**Scientist:** The target is the POTRA domain of cell division protein FtsQ from Bartonella bacilliformis.

Target sequence: FLVTHVDMSGNKRMMEQDILKVLGLDEYPSMISFDIDKARFILEQQPWVRLADVQKIYPDRLRISLVER

Starting minibinder: SKELEEMEQMALQEGENEFLKAGKNLGLSKKEAKKFIKKFKKNAKKVAKEKRPKNKQELFEIIDDQYNKYLKKMKKFARKKRNQ

Predicted structure:
Amino acid sequence: FLVTHVDMSGNKRMMEQDILKVLGLDEYPSMISFDIDKARFILEQQPWVRLADVQKIYPDRLRISLVER
Amino acid sequence: SKELEEMEQMALQEGENEFLKAGKNLGLSKKEAKKFIKKFKKNAKKVAKEKRPKNKQELFEIIDDQYNKYLKKMKKFARKKRNQ
């Protein structure tokens, strides 16, 4: 069960491709082992991100919601 | 249902594979990692039987929770071993 679908919202200045690359989602990580708390932390370290929310929607989907600065 | 049982088996196998990867990265032997894998599988099946998940989301949430629980235990074991 790999992460093969990513739903993003709130990203106006950051491109989806950049977000995927920063989180390693372009490598199709495991849904079981993917760490959503670490992902949220990494996103909140980005210059344009004020808040991030990452949710797993099993078996193969993530939902990422951002509030930009 | 039969479909959820098949998904449970597949998810448990994926969890085992991820445990083996994590164990190797932590410097643990395959035998050492398998102790945590056995506990993960046993407890994930037990909780699934008790809670009777109705859909894929509920099933995977149980397995994900048990994966993270025993991954933390395995990491703690590896840290103690390095400190000996």

Every structure and binding effect we discuss is predicted by computation rather than measured.

What happens with Ala11Ser and Glu14Ser in the binder's first helix?

**Colleague:** The modelled interface deteriorates. Originally both residues lie against target Phe1, and Glu14 also touches target Ile32 and hydrogen-bonds to Ser30 and the Phe1 backbone. The mutant has no reliable placement, perhaps because serine is too polar at 11 or too short at 14. The starting design remains the incumbent, our best so far, on which each mutant is built.

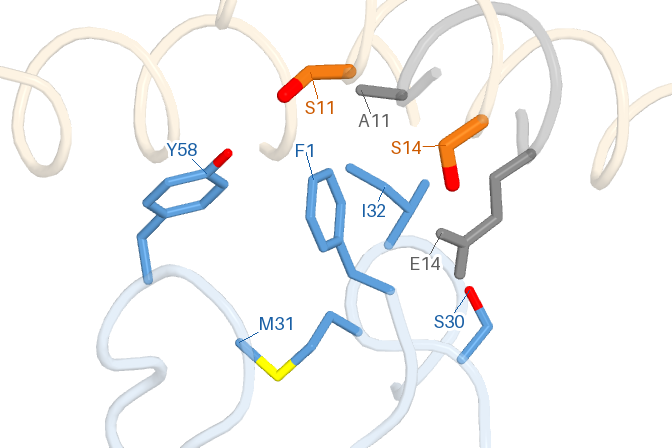
Ala11Ser and Glu14Ser near target Phe1, Ser30 and Ile32, with old side chains gray, new ones orange and target residues blue. The close-ups each come from a single predicted structure, whose polar contacts are dashed; the text counts only contacts that most of the models share.

**Scientist:** What about Asp64Asn, in the third helix?

**Colleague:** It is predicted to be tolerated, with no real gain, so the incumbent stays. Asp64 forms a salt bridge with target Lys56 and both touches and hydrogen-bonds to target Tyr58. Asparagine keeps the Tyr58 contacts and hydrogen-bonds to the lysine, so a neutral group of similar shape seems sufficient in this design.

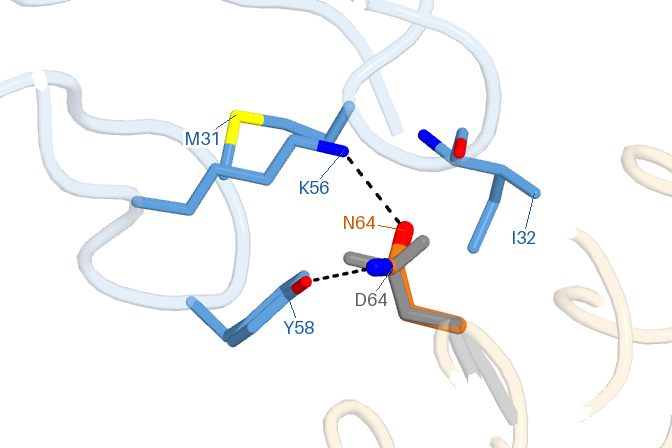
Asp64Asn beside target Lys56 and Tyr58.

**Scientist:** And Asp64Asn together with Glu18Lys?

**Colleague:** The calculation disfavors that pair. Glu18, in the first helix, rests against target Ser30 and Ser33 and hydrogen-bonds to the latter. The mutant's position on the target is uncertain. Since Asp64Asn alone is tolerated, suspicion falls on the lysine, which reverses the charge and cannot accept a hydrogen bond with its side chain.

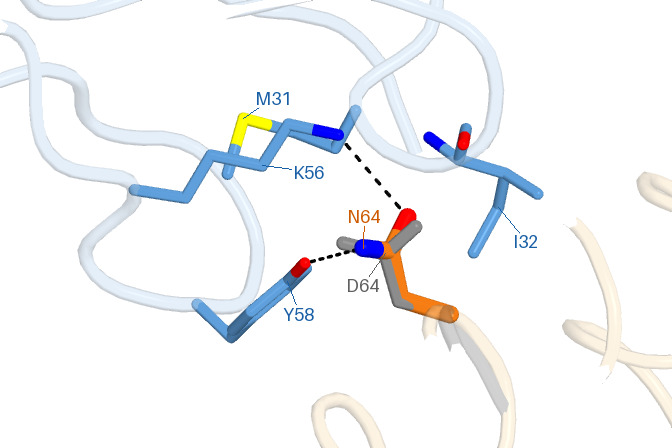
The Asp64Asn change of this pair, near target Lys56 and Tyr58.

**Scientist:** How does Asp64Phe fare?

**Colleague:** It is predicted to be severely damaging, and no dependable complex emerges. A phenyl ring can supply neither the salt bridge to target Lys56 nor the hydrogen bond to Tyr58. Compared with asparagine, it is probably too bulky and too nonpolar for this spot.

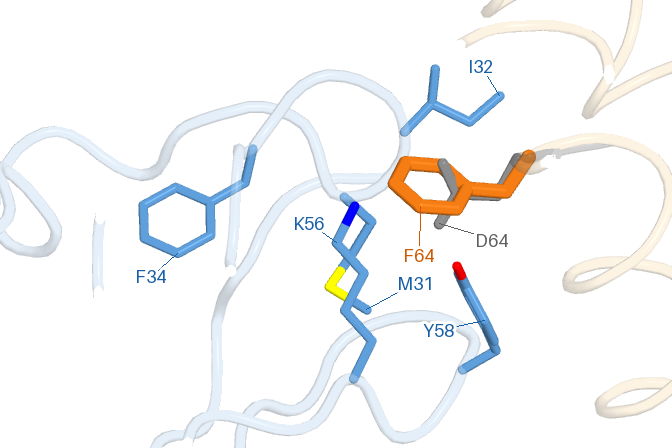
Asp64Phe with target Phe34, Lys56 and Tyr58.

**Scientist:** What comes of Glu18Asn with Gln57Phe?

**Colleague:** The modelled interface deteriorates sharply. Gln57, in the third helix, leans on target Tyr58 and hydrogen-bonds to its backbone. Phenylalanine's side chain cannot make that bond, and the shorter Asn18 may not reach target Ser33. Without a trustworthy arrangement of the chains, this mutant alone cannot divide the blame.

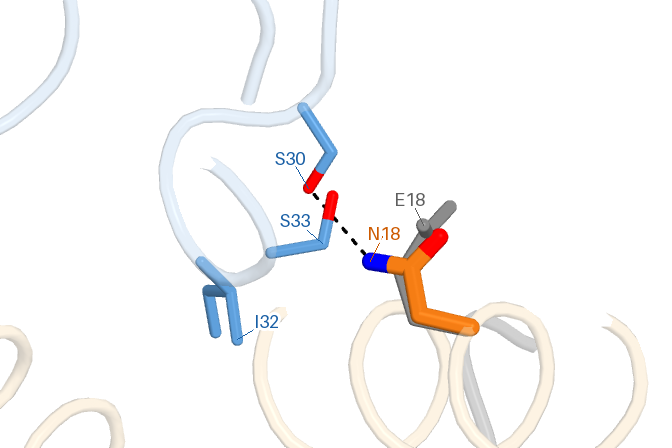
Glu18Asn near target Ser30, Ile32 and Ser33.

**Scientist:** And two valines, Gln57Val and Glu61Val?

**Colleague:** They are strongly disfavored by the calculation. The original residues sit a helical turn apart, both against target Tyr58, whereas the mutant cannot be placed with confidence. Valine is short, lacks a polar group and suits helices poorly, any of which could contribute.

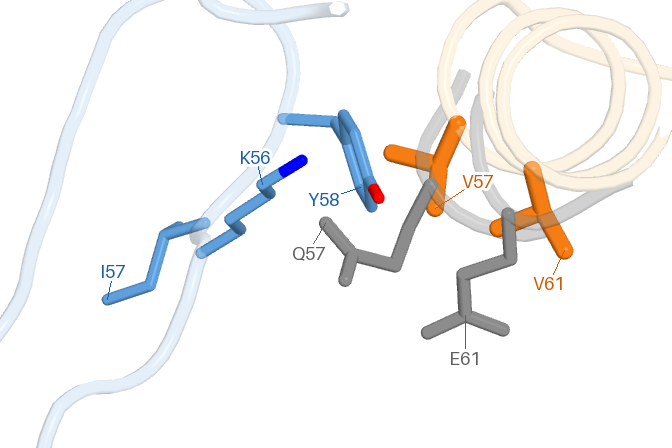
Gln57Val and Glu61Val beside target Lys56, Ile57 and Tyr58.

**Scientist:** What does Gln57Phe do by itself?

**Colleague:** It is predicted to be damaging, again leaving the binding mode unresolved. An aromatic ring apparently does not make up for the amide's bond to the backbone of target Tyr58. The penalty is smaller than with Glu18Asn included, suggesting that the latter adds a cost.

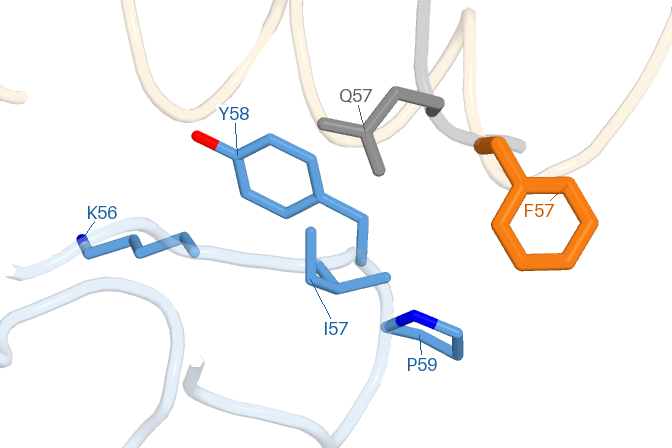
Gln57Phe near target Ile57, Tyr58 and Pro59.

**Scientist:** How about Phe60Ile with Tyr67Gln?

**Colleague:** Here the modelled interface deteriorates greatly. Both rings project from the third helix: Phe60 meets target Phe1, Ile32, Tyr58 and Pro59, while Tyr67 covers target Ile32 and Ser33. The mutant finds no convincing fit, plausibly through lost nonpolar surface, though neither change is isolated.

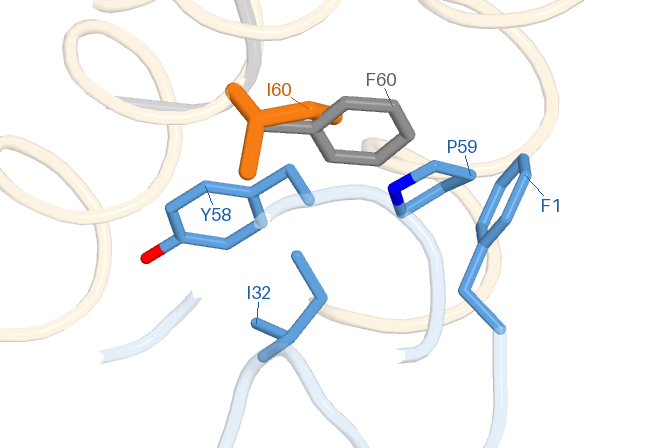
Phe60Ile, overlaid on the earlier design's pose, among target Phe1, Ile32, Tyr58 and Pro59.

**Scientist:** What is predicted for Ile63Glu?

**Colleague:** The calculation disfavors it. Ile63, in the third helix, only grazes target Ile32, so direct contact hardly explains why the complex becomes uncertain. A charge may be unwelcome beside that nonpolar residue, or may disturb the binder's own packing.

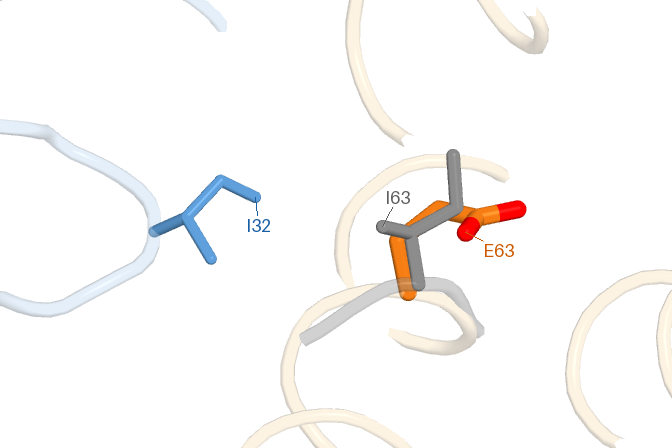
Ile63Glu beside target Ile32.

**Scientist:** And Met7Trp with Gln57Tyr?

**Colleague:** That mutant is predicted to be highly damaging and has no settled position. Met7, in the first helix, lies against target Phe1, where rigid tryptophan might fit less easily. Tyr57, like phenylalanine, removes the amide that bonds to the target backbone. Either could be responsible.

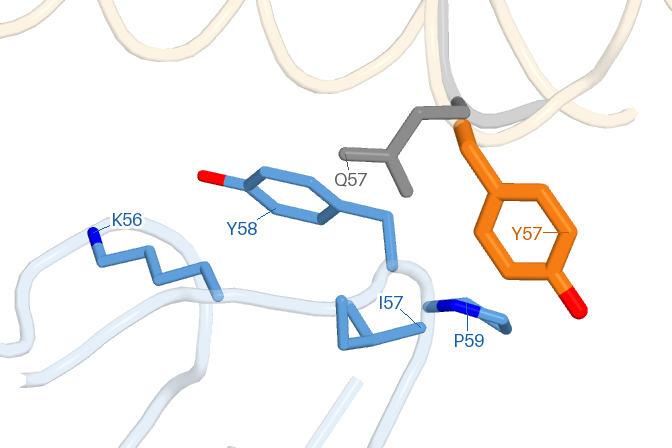
Gln57Tyr near target Ile57, Tyr58 and Pro59.

**Scientist:** What about Ala11Phe with Lys56Ile, at the binder's own position 56?

**Colleague:** The modelled interface improves greatly, making this mutant the incumbent. Where alanine touches only target Phe1, Phe11 reaches Phe1, Ile32 and Tyr58. In the third helix, Ile56 settles against target Tyr58, which the lysine merely brushes.

Binder Glu14 also gains hydrogen bonds to the backbone of target Met31 and Ile32, and binder Glu18 gains contact with Ile32, although Phe60 loses it. Fuller coverage of a hydrophobic patch is a likely reason, but the credit belongs to the pair.

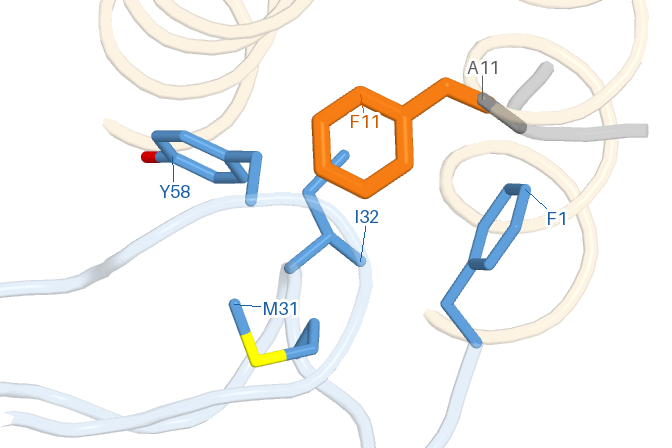
Ala11Phe among target Phe1, Met31, Ile32 and Tyr58.

**Scientist:** With both changes carried forward, what does Asp64Asn do?

**Colleague:** Now it is strongly disfavored by the calculation. Asn64 hydrogen-bonds to target Lys56 but loses the salt bridge and its Tyr58 contacts. Binder Phe11 also leaves target Ile32, and Glu14 loses its two new backbone bonds. Given the earlier tolerance, I infer that this particular arrangement depends more on aspartate than the starting one does.

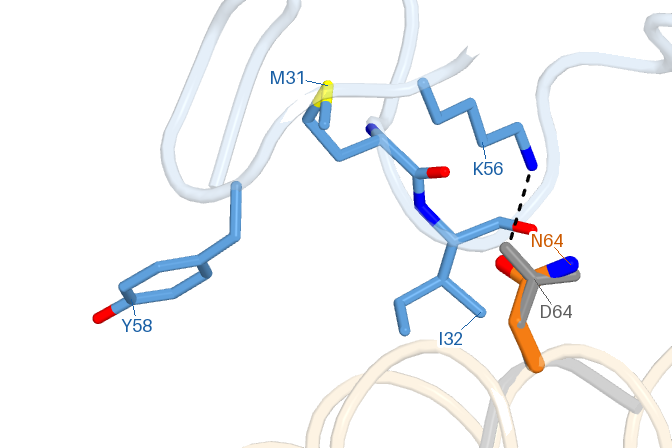
Asp64Asn with target Met31, Ile32, Lys56 and Tyr58.

**Scientist:** How does Phe60Leu compare with the incumbent?

**Colleague:** It is predicted to be damaging. Leucine still meets target Tyr58 and Pro59 but no longer reaches Phe1. Being hydrophobic seems insufficient here; the larger, flat ring probably helps by spanning all three.

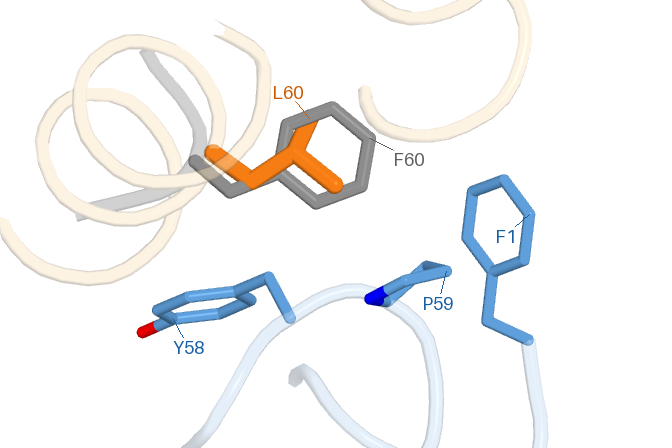
Phe60Leu beside target Phe1, Tyr58 and Pro59.

**Scientist:** And Phe11Ala with Phe60Met?

**Colleague:** The modelled interface deteriorates markedly. Ala11 retains only target Phe1, while Met60 keeps target Phe1 and Tyr58 and trades Pro59 for Ile32. The extra backbone bonds of binder Glu14 vanish, as does Glu18's contact with Ile32. This fits a role for Phe11 in supporting those contacts, although two rings are removed at once.

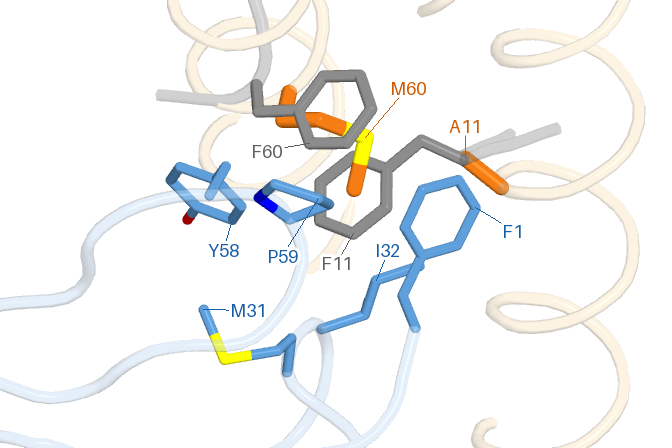
Phe11Ala and Phe60Met among target Phe1, Ile32, Tyr58 and Pro59.

**Scientist:** What happens with Glu14Trp?

**Colleague:** The calculation heavily disfavors it and yields no credible complex. In the incumbent, Glu14 hydrogen-bonds to target Ser30 and the backbone of Phe1, Met31 and Ile32. A carboxylate can accept several such bonds at once, whereas tryptophan's ring cannot, and its bulk may also crowd the loop.

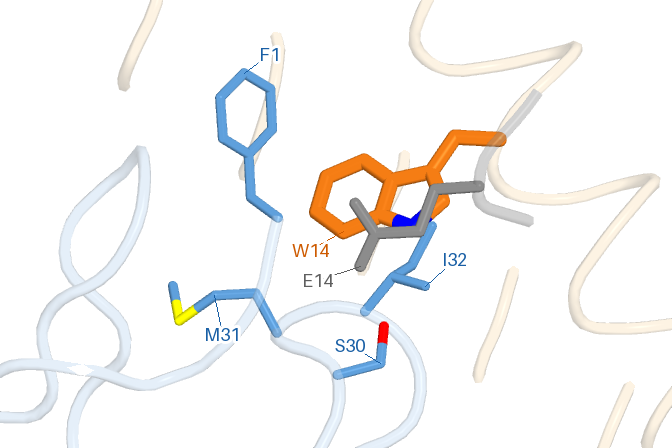
Glu14Trp near target Phe1, Ser30, Met31 and Ile32.

**Scientist:** What about Phe11Ala paired with Glu61Asp?

**Colleague:** This is predicted to be very damaging. Ala11 only skims target Phe1 and Ile32, and the shorter Asp61 scarcely reaches target Tyr58. Binder Phe60 regains Ile32, but Glu14 and Glu18 again lose their added contacts. Both mutants containing Phe11Ala share those losses, which points toward the ring without isolating its effect.

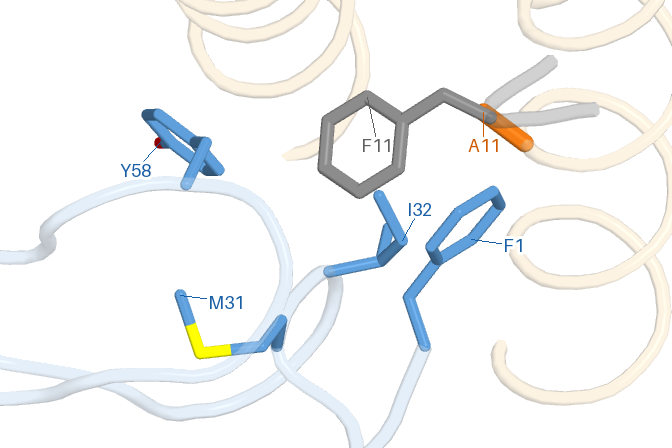
Phe11Ala with target Phe1, Met31, Ile32 and Tyr58.

**Scientist:** And Phe19Leu, in the first helix?

**Colleague:** It is predicted to be advantageous, and this mutant becomes the incumbent. Neither phenylalanine nor leucine makes a persistent contact with the target, so the contacts do not explain the gain. An effect on the binder's own packing is possible, but that is conjecture.

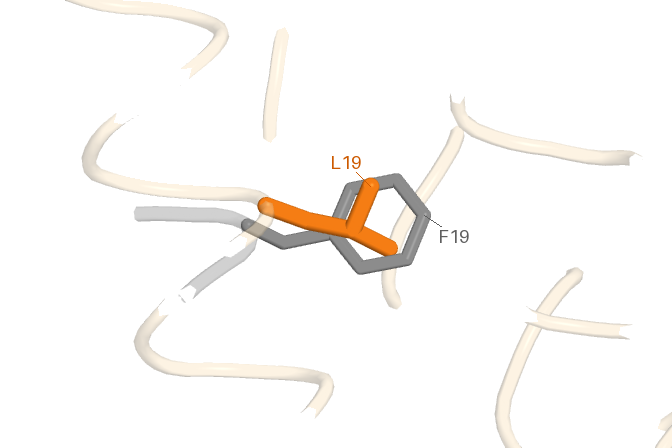
Phe19Leu, with no target residue near enough to be drawn.

**Scientist:** On that background, how do Phe40Ile and Gln57Leu fare?

**Colleague:** The modelled interface deteriorates badly, with no clear docking position. Phe40, in the second helix, has only glancing contact with target Ile32, though it might support the fold. The incumbent's Gln57 hydrogen-bonds to the backbone of both target Lys56 and Tyr58, which leucine's side chain cannot do. Both changes may contribute.

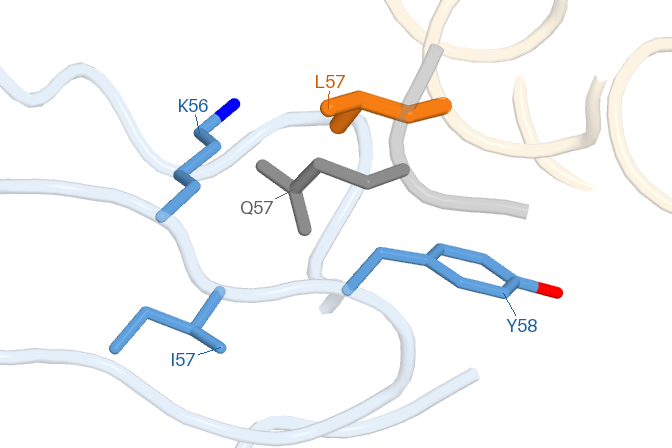
Gln57Leu beside target Lys56, Ile57 and Tyr58.

**Scientist:** What does Ile56Lys with Asp64Thr give?

**Colleague:** A mutant strongly disfavored by the calculation. The binder's restored lysine loses isoleucine's contact with target Tyr58. Thr64 still hydrogen-bonds to Tyr58 and now touches target Ile32, but the salt bridge to target Lys56 is gone, as is binder Glu14's bond to the Ile32 backbone. Lost packing and lost charge pairing are both plausible causes.

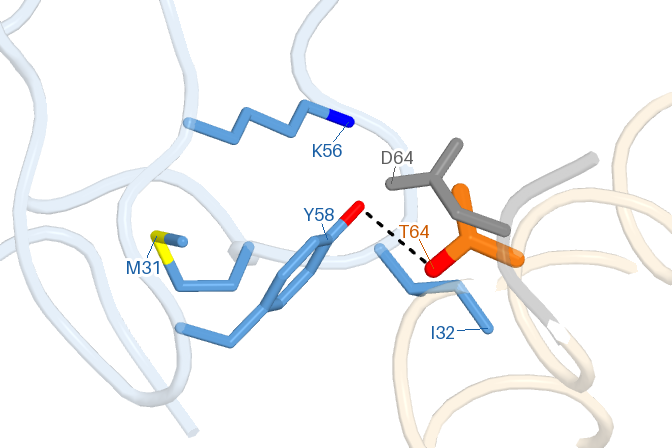
Asp64Thr near target Ile32, Lys56 and Tyr58.

**Scientist:** Which design is best overall?

**Colleague:** The one carrying Ala11Phe, Phe19Leu and Lys56Ile. The calculation greatly favors it over the start and predicts its interface with confidence.

Final sequence: SKELEEMEQMFLQEGENELLKAGKNLGLSKKEAKKFIKKFKKNAKKVAKEKRPKNIQELFEIIDDQYNKYLKKMKKFARKKRNQ

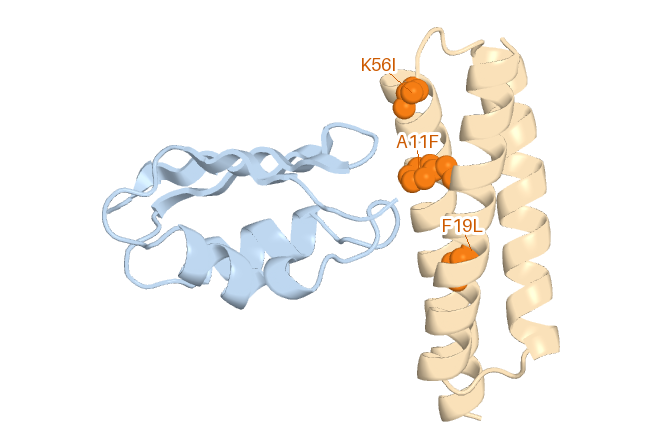
The whole final complex, with the target pale blue, the binder pale orange and side chains that differ from the start as orange spheres.

**Scientist:** So what does this target want from a binder?

**Colleague:** The predictions favor hydrophobic cover over target Phe1, Ile32 and Tyr58, supplied by the binder's first and third helices. That means phenylalanine at binder position 11 together with isoleucine at 56, and phenylalanine rather than leucine at 60. Binder Met7, Met10, Glu61 and Tyr67 complete the packing, while leucine at 19 is favored without steady target contact.

They also favor specific polar side chains on the binder: Glu14 and Gln57 to hydrogen-bond to the target backbone, Glu18 to reach target Ser33, and Asp64 to pair with target Lys56 and Tyr58. Asparagine at 64 is tolerated in the starting design, but not once Phe11 and Ile56 are present.

The predictions argue against aromatic replacements at binder positions 14, 57 and 64, against glutamate at 63, and against shrinking the central rings. Added nonpolar bulk appears to pay where it reaches the hydrophobic patch without giving up a hydrogen bond.